# Mutations in a nanobody against a Chloroflexota four-helix bundle protein

The nanobody covers a helical surface on a four-helix bundle protein from Chloroflexota, where leucine, proline and phenylalanine lie among charged and polar side chains.

Target sequence: MLDDAKPIRGYKDLRVYQRSMDLLTPIHQLVLTFPEYEKFALADQMRRAARSVPTNTVEGYSRRSSAKDFKHFLGISMGSANEMVVHLEITHRLGYATYETCATFVEEYDAVGRQLHMLMARWRSDGRPPTSNIEHRASPQ

Starting nanobody: QVQLQESGGGLVQPGGSLRLSCAASGTDAFQYIPGWYRQAPGKERELVASITSGGSANYAESVEGRFTISRDNVKNTLYLQMNSLKPEDTAMYYCRDLATQSWGQGTQVTVSS

The predicted pose of the binder on its target:
């Protein structure tokens, strides 16, 4: 949940950035347990998709004076979060991890998706942060 | 090896509150995505809430806005504050980190009028 009193002074203040970065270590640990033949297949795909979420979020933030550009890159991050959900379904179906483990990660990437959706839906066309309960003071313009 | 002990369950009326605690002992407790799970009779165990190492929480839709997960790294303890309890919240509650291989005995929460 966003802290309503905390200003957004840079991309590190975005809740979705914080969450998606926090997920990198658990995901990298998970895929290390996969069969060796997955190292450059499913495991690599999952590492790439997990990293894509925060990196495209930051790319979009760098372009935030254009709401269209910001939302474009947030859309790419959304696609990568959805990709992770599918990869985790595959992980479970192939028996690489328990249902509970995969479900926990799926809930995390669903939360990432909701956070991205909120940013996309609420970012103002003039490049200012949202004015709602997830709203923080604008970055300098 | 991490050992987890749940406590704080009990009988409460609808609308009431309970605070569950999960004390951890051993190394590397709550290192990844620790969380609370629950299992009602005849149902599958489900995730209730989880929290990342950086403090980002996630909640099941059925408890969003009513439950709050938190952690105390000094006491090595995970908490679940449960407000506005409903009969549907009746279940055995368990804590777990993804690194933990087994489930504890849990703590029973019963919400009945």
């Amino acid at each position: 949940m966003l802290d309503d009193a905390k200003p957004i002074r840079g991309y590190k203040d975005l809740r979705v950035y914080q969450r998606s970065m926090d997920l990198l270590t658990p995901i990298h640990q998970l895929v290390l347990t996969f069969p060796e033949y997955e190292k450059f297949a499913l495991a690599d795909q999952m590492r790439r998709a997990a990293r894509s979420v925060p990196t495209n979020t930051v790319e979009g933030y760098s372009r935030r004076s254009s709401a269209k550009d910001f939302k474009h890159f947030l859309g790419i991050s959304m696609g990568s979060a959805n990709e992770m959900v599918v990869h985790l379904e595959i992980t479970h179906r192939l028996g690489y991890a328990t249902y509970e483990t995969c479900a926990t990660f799926v809930e995390e990437y669903d939360a990432v998706g909701r956070q991205l959706h909120m940013l996309m839906a609420r970012w103002r066309s003039d490049g200012r942060p949202p004015t709602s309960n997830i709203e923080h003071r604008a970055s300098p313009q | 090896q991490v050992q987890l002990q749940e406590s704080g369950g009990g009988l409460v009326q609808p609308g009431g509150s309970l605070r569950l605690s999960c004390a951890a002992s051993g190394t590397d407790a709550f290192q990844y995505i620790p969380g609370w799970y629950r299992q009602a009779p005849g149902k599958e165990r489900e995730l209730v809430a989880s929290i990342t190492s950086g403090g980002s929480a996630n909640y099941a839709e059925s408890v969003e806005g009513r439950f709050t997960i938190s952690r105390d790294n000094v006491k090595n303890t995970l908490y679940l504050q449960m407000n506005s309890l409903k009969p549907e919240d009746t279940a055995m509650y368990y804590c777990r980190d993804l690194a933990t291989q087994s489930w504890g005995q849990g703590t029973q929460v019963t919400v009945s009028s």

All structures and binding outcomes are computed, and none has experimental support. Numbering is sequential along each chain, not by an antibody scheme. Residues are the binder's unless marked as the target's, and the parent sequence is the best design so far.

## Arg96→Lys

Arg96 in CDR3 only grazes target Glu100 and Thr101. Once it becomes lysine, the binder is predicted to grip far more tightly, and the mutation is kept. Lys96 makes no steady contact, but the pose shifts: Ile33 leaves target Pro26 and Phe105 for target Asp22, while Tyr37 and Glu44 pack against target Thr104 and Tyr99, respectively. The slimmer side chain may permit better seating.

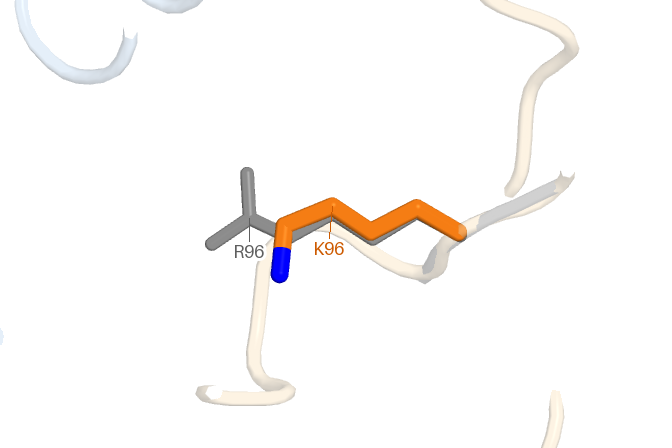
Arg96→Lys with the old binder overlaid on the new pose, the old side chain gray and the new orange; target residues, blue in other close-ups, are too distant to appear. Dashes in these pictures mark polar contacts in a single prediction; a bond that most other predictions lack is treated as absent in the text.

## Gln31→Val + Ser56→Ile

Gln31 in CDR1 brushes target Asp22. Ser56 in CDR2 touches target Arg15 and hydrogen-bonds to target Gln115 and, through its backbone, target Arg19. These mutations worsen predicted binding and are dropped. Val31 has no steady partner, and Ile56 loses the bond to target Gln115. Hydrophobic groups may suit these polar surroundings poorly, but neither mutation is isolated.

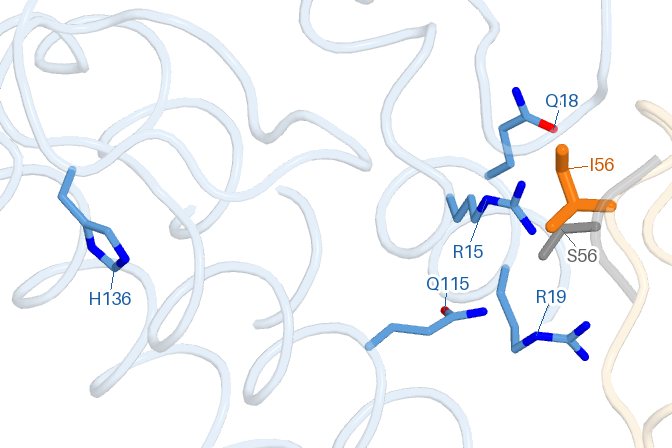
Ser56→Ile with target Arg15, Arg19 and Gln115.

## Ile33→Phe + Gly54→Ile

Ile33 in CDR1 rests on target Asp22 and Leu23, and Gly54 in CDR2 skims target Gln18. The resulting variant is modelled as a far looser binder and is discarded. No reliable pose emerges, so crowding by either larger side chain is only a conjecture.

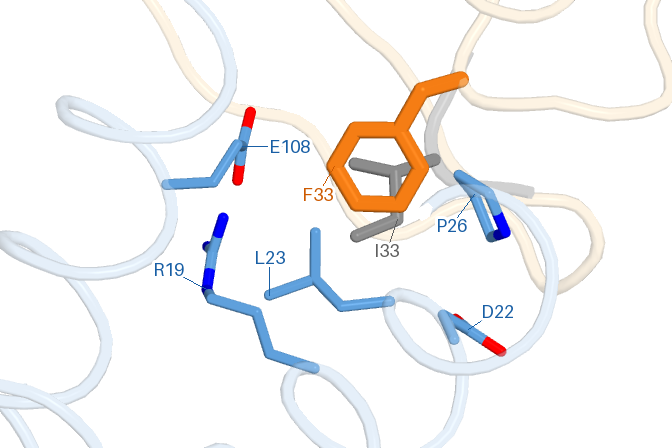
Ile33→Phe with target Asp22, Leu23 and Glu108.

## Tyr32→Arg + Gly54→Ala

Tyr32 in CDR1 lies against target Thr25 and Pro26, and Gly54 scarcely reaches target Gln18. With both replaced, the binder is expected to grip about as tightly as the parent sequence, which stands. Arg32 keeps those contacts, adds target Asp22 and hydrogen-bonds to target Thr25, while Ala54 packs against target Gln18. Ser56 loses its bond to target Gln115. Arginine's long chain can apparently substitute for the ring.

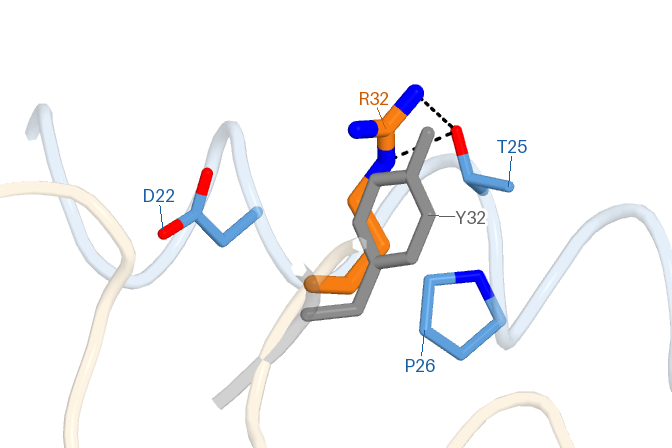
Tyr32→Arg with target Asp22, Thr25 and Pro26.

## Ser56→Asp + Thr100→Ser

Ser56 contacts target Arg15, Arg19 and Gln115, whereas Thr100 in CDR3 has no steady partner. The pair improves predicted binding and is carried forward. Asp56 retains serine's contacts and adds salt bridges to both arginines, while Ser100 remains unengaged. Charge complementarity is a plausible reason, although a contribution from Ser100 cannot be excluded.

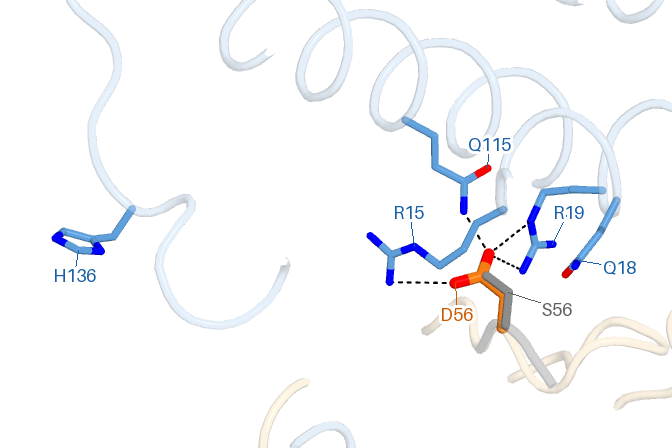
Ser56→Asp with target Arg15, Arg19 and Gln115.

## Thr52→Ser + Asp56→Ser

Thr52 in CDR2 leans on target Arg19, and Asp56 pairs with target Arg15 and Arg19. This variant is computed to be about as tight a binder as the parent sequence, which is retained. Ser52 keeps its contact, and Ser56 loses both salt bridges and the bond to target Gln115. Ile33 now reaches target Arg19, which may compensate, or the bridges may contribute little.

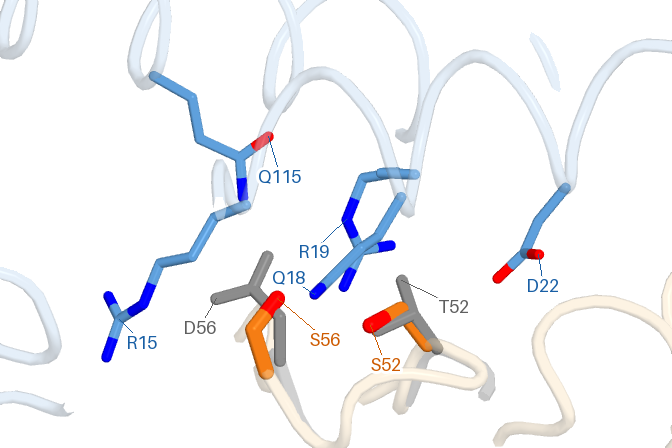
Thr52→Ser + Asp56→Ser with target Arg15, Arg19 and Asp22.

## Pro34→Val

Pro34 in CDR1 makes no lasting target contact. Once valine replaces it, the binder is predicted to grip more tightly, and this becomes the parent sequence. Val34 also lacks a partner, but Tyr32 gains packing on target Asp22 and a hydrogen bond to target Thr25, and the Ala57 backbone bonds to target Arg15. Removing proline's backbone constraint probably lets the loops settle.

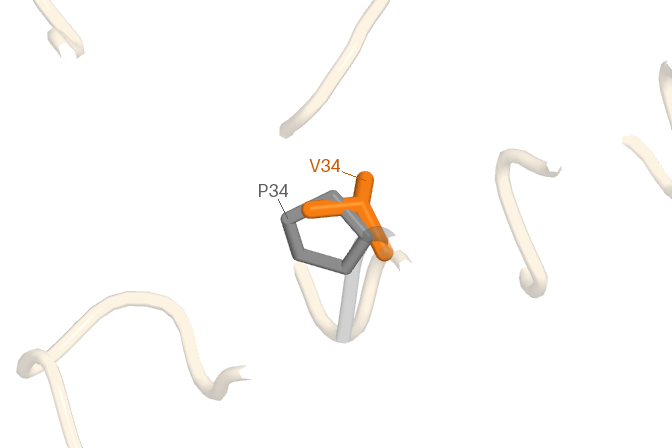
Pro34→Val, with no target residue near enough to draw.

## Asn58→Trp

Asn58 in CDR2 touches target Ala111 and hydrogen-bonds to target Arg114. Tryptophan makes predicted binding far worse and is rejected. It packs against both residues without the hydrogen bond, and the pose shifts. Tyr32 loses its recent gains, and Arg45 its salt bridge to target Glu100, suggesting that the bulky ring displaces the binder.

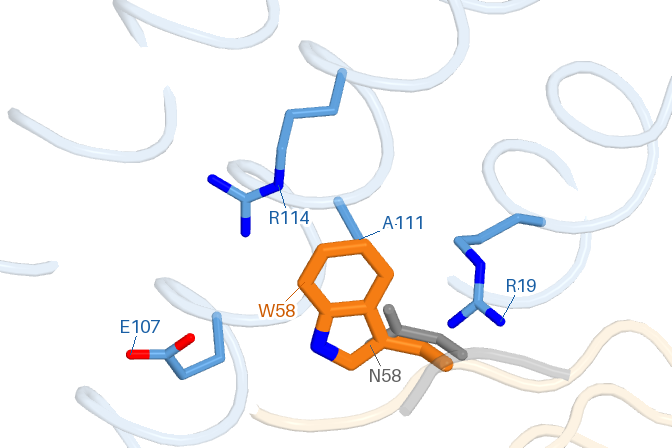
Asn58→Trp with target Ala111 and Arg114.

## Asp56→Glu

Asp56 forms salt bridges with target Arg15 and Arg19 and a hydrogen bond with target Gln115. The glutamate variant is modelled as a similarly tight binder, so aspartate stays. Glu56 preserves these interactions and reaches target Gln18, implying room for a longer side chain.

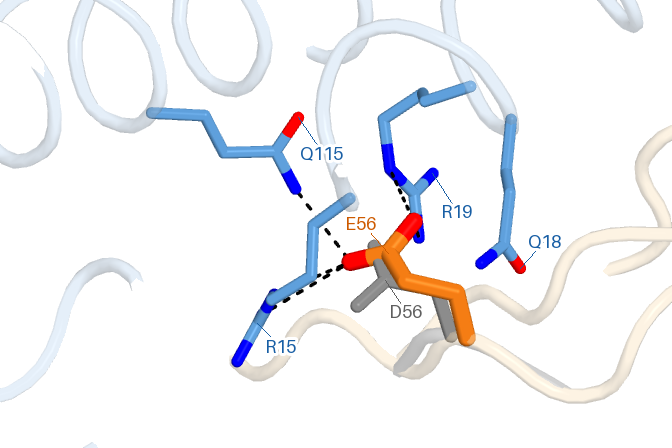
Asp56→Glu with target Arg15, Gln18 and Arg19.

## Ala99→Thr

Ala99 in CDR3 sits against target Pro26. After the mutation, the expected grip is about the same, and alanine remains. Thr99 keeps that contact, and its hydroxyl appears to add nothing. Tyr32 loses its bond to target Thr25, and Leu98 its contact with target Pro26, without evident cost.

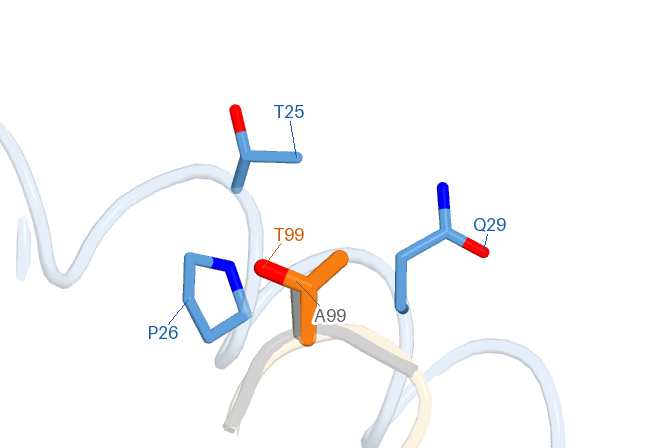
Ala99→Thr with target Thr25, Pro26 and Gln29.

## Thr52→His

Thr52 packs against target Arg19. Histidine makes computed binding far worse and is not kept. His52 adds hydrogen bonds to target Asp22 and Glu108, but Ala57 loses its bond to target Arg15, Lys96 loses one it has acquired to target Thr104, and Leu98 leaves target Pro26. Accommodating the ring may disturb the wider interface, outweighing the local gains.

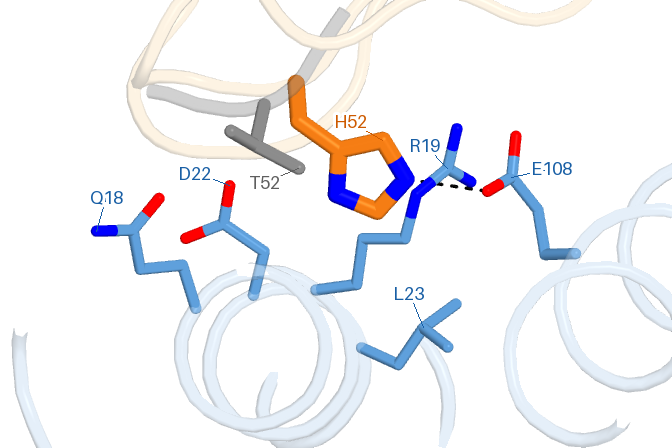
Thr52→His with target Arg19, Asp22 and Glu108.

## Asp56→Tyr

Asp56 engages target Arg15, Arg19 and Gln115. The tyrosine variant is predicted to be about as tight a binder as the parent sequence, which is unchanged. Tyr56 gives up the salt bridges and the bond to target Gln115, but keeps the backbone bond to target Arg19 and lies against target Arg15 and Gln18. Negative charge here therefore seems dispensable.

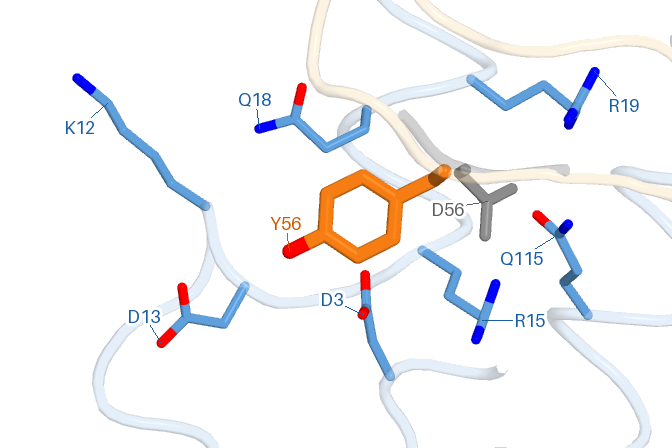
Asp56→Tyr with target Arg15, Gln18 and Arg19.

## Leu98→Trp

Leu98 in CDR3 contacts target Pro26 and Phe105. Once it becomes tryptophan, the binder is expected to grip more loosely, so leucine stays. Trp98 additionally reaches target Leu23, Thr104 and Glu108, but Ala99 leaves target Pro26 and Trp103 leaves target Glu100. The larger group may hold its neighbours off the surface.

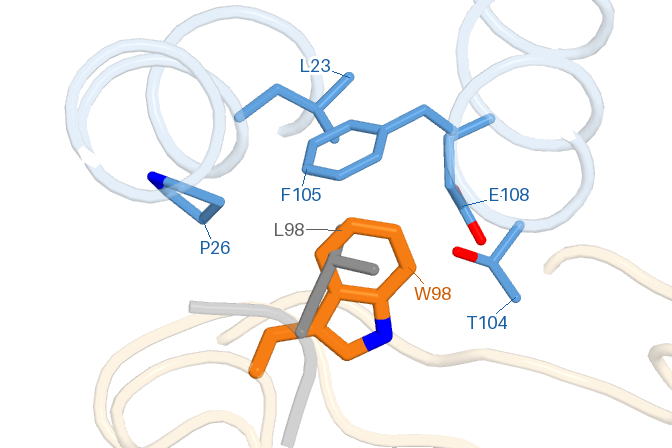
Leu98→Trp with target Leu23, Pro26 and Phe105.

## Ile33→Val

Ile33 rests against target Asp22, Leu23 and Glu108. Valine worsens modelled binding and is set aside. It touches the same residues, while Arg45 loses packing on target Glu100 and Leu98 on target Pro26. With one carbon fewer, it probably fills the site less completely.

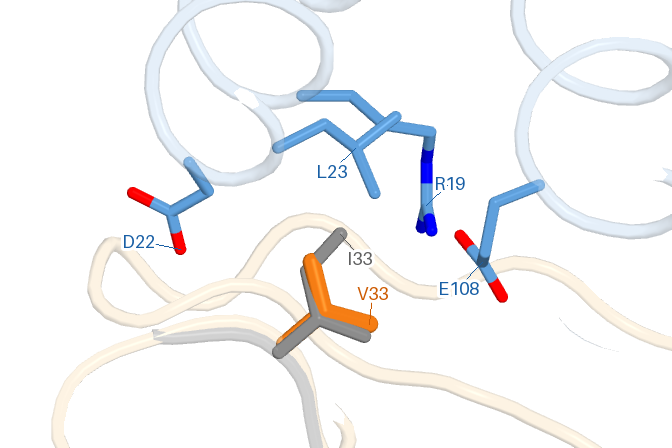
Ile33→Val with target Asp22, Leu23 and Glu108.

## Asn58→Thr

Asn58 contacts target Ala111 and Arg114. The threonine variant is computed to bind about as tightly as the parent sequence and is not adopted. Thr58 trades both contacts for packing on target Arg19, suggesting that modest size matters more here than asparagine's hydrogen bond.

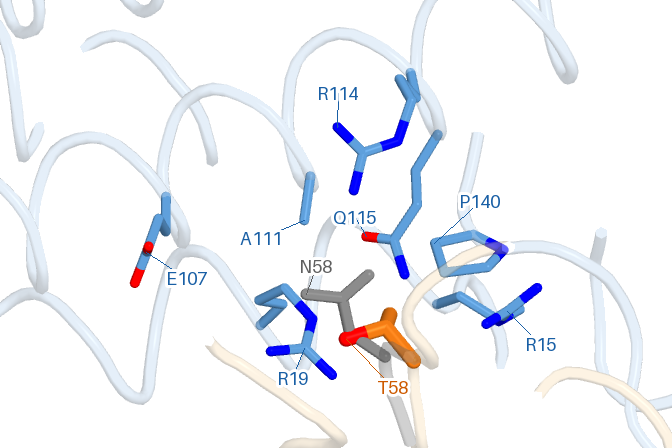
Asn58→Thr with target Arg19, Ala111 and Arg114.

## Ser50→Gln

Ser50 in CDR2 hydrogen-bonds to target Arg19 and Glu108. With glutamine in place, the binder is predicted to grip far more loosely, and serine is retained. Gln50 keeps both bonds and packs against target Glu108, but Arg45, Asn58 and Trp103 lose packing on target Glu100, Ala111 and Thr104, respectively. The longer chain may wedge the surfaces apart.

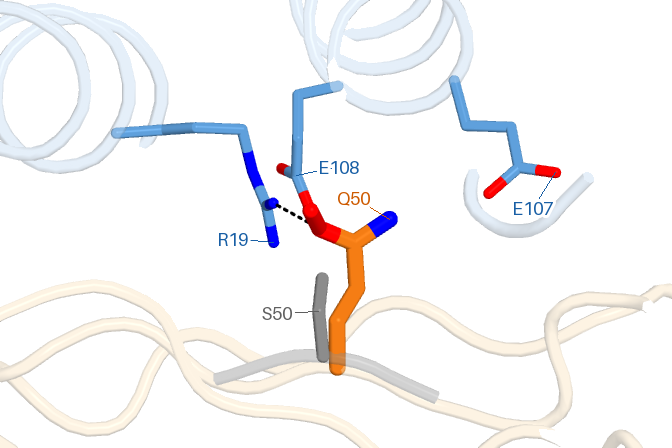
Ser50→Gln with target Arg19, Glu107 and Glu108.

## Pro34→Val + Ser56→Asp + Arg96→Lys + Thr100→Ser

The best design carries these mutations. Its interface is confidently modelled, and it is predicted to bind far better than the starting nanobody.

Final sequence: QVQLQESGGGLVQPGGSLRLSCAASGTDAFQYIVGWYRQAPGKERELVASITSGGDANYAESVEGRFTISRDNVKNTLYLQMNSLKPEDTAMYYCKDLASQSWGQGTQVTVSS

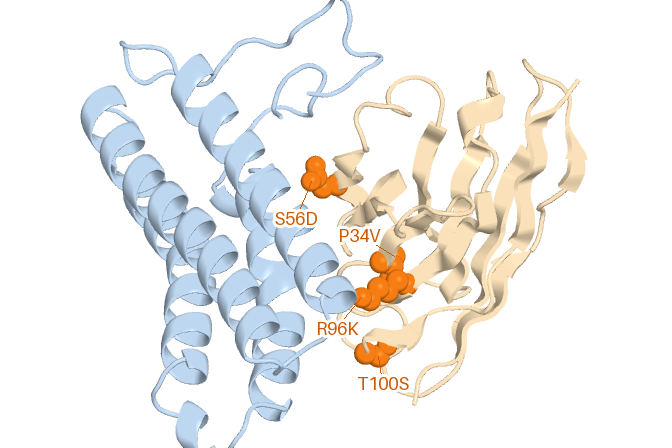
The final complex, with the target pale blue, the binder pale orange and the mutated side chains as orange spheres.

The predictions favor medium-sized hydrophobic residues on the target's nonpolar patch: Ile33 against target Leu23, and Leu98 against target Pro26 and Phe105. Tyr32 covers target Asp22, Thr25 and Pro26, while framework residues Tyr37, Arg45, Leu47 and Trp103 line target Glu100, Thr104 and Glu107. Valine at 34 and lysine at 96 are also favored, apparently through loop shape and overall seating.

In CDR2, the predictions favor small polar side chains at 50, 52 and 58. Position 56 is more tolerant: an acid complements target Arg15 and Arg19, but tyrosine fares similarly. They disfavor shortening Ile33 and adding bulk at 50, 52, 58 or 98, where new local contacts come with losses elsewhere in the interface.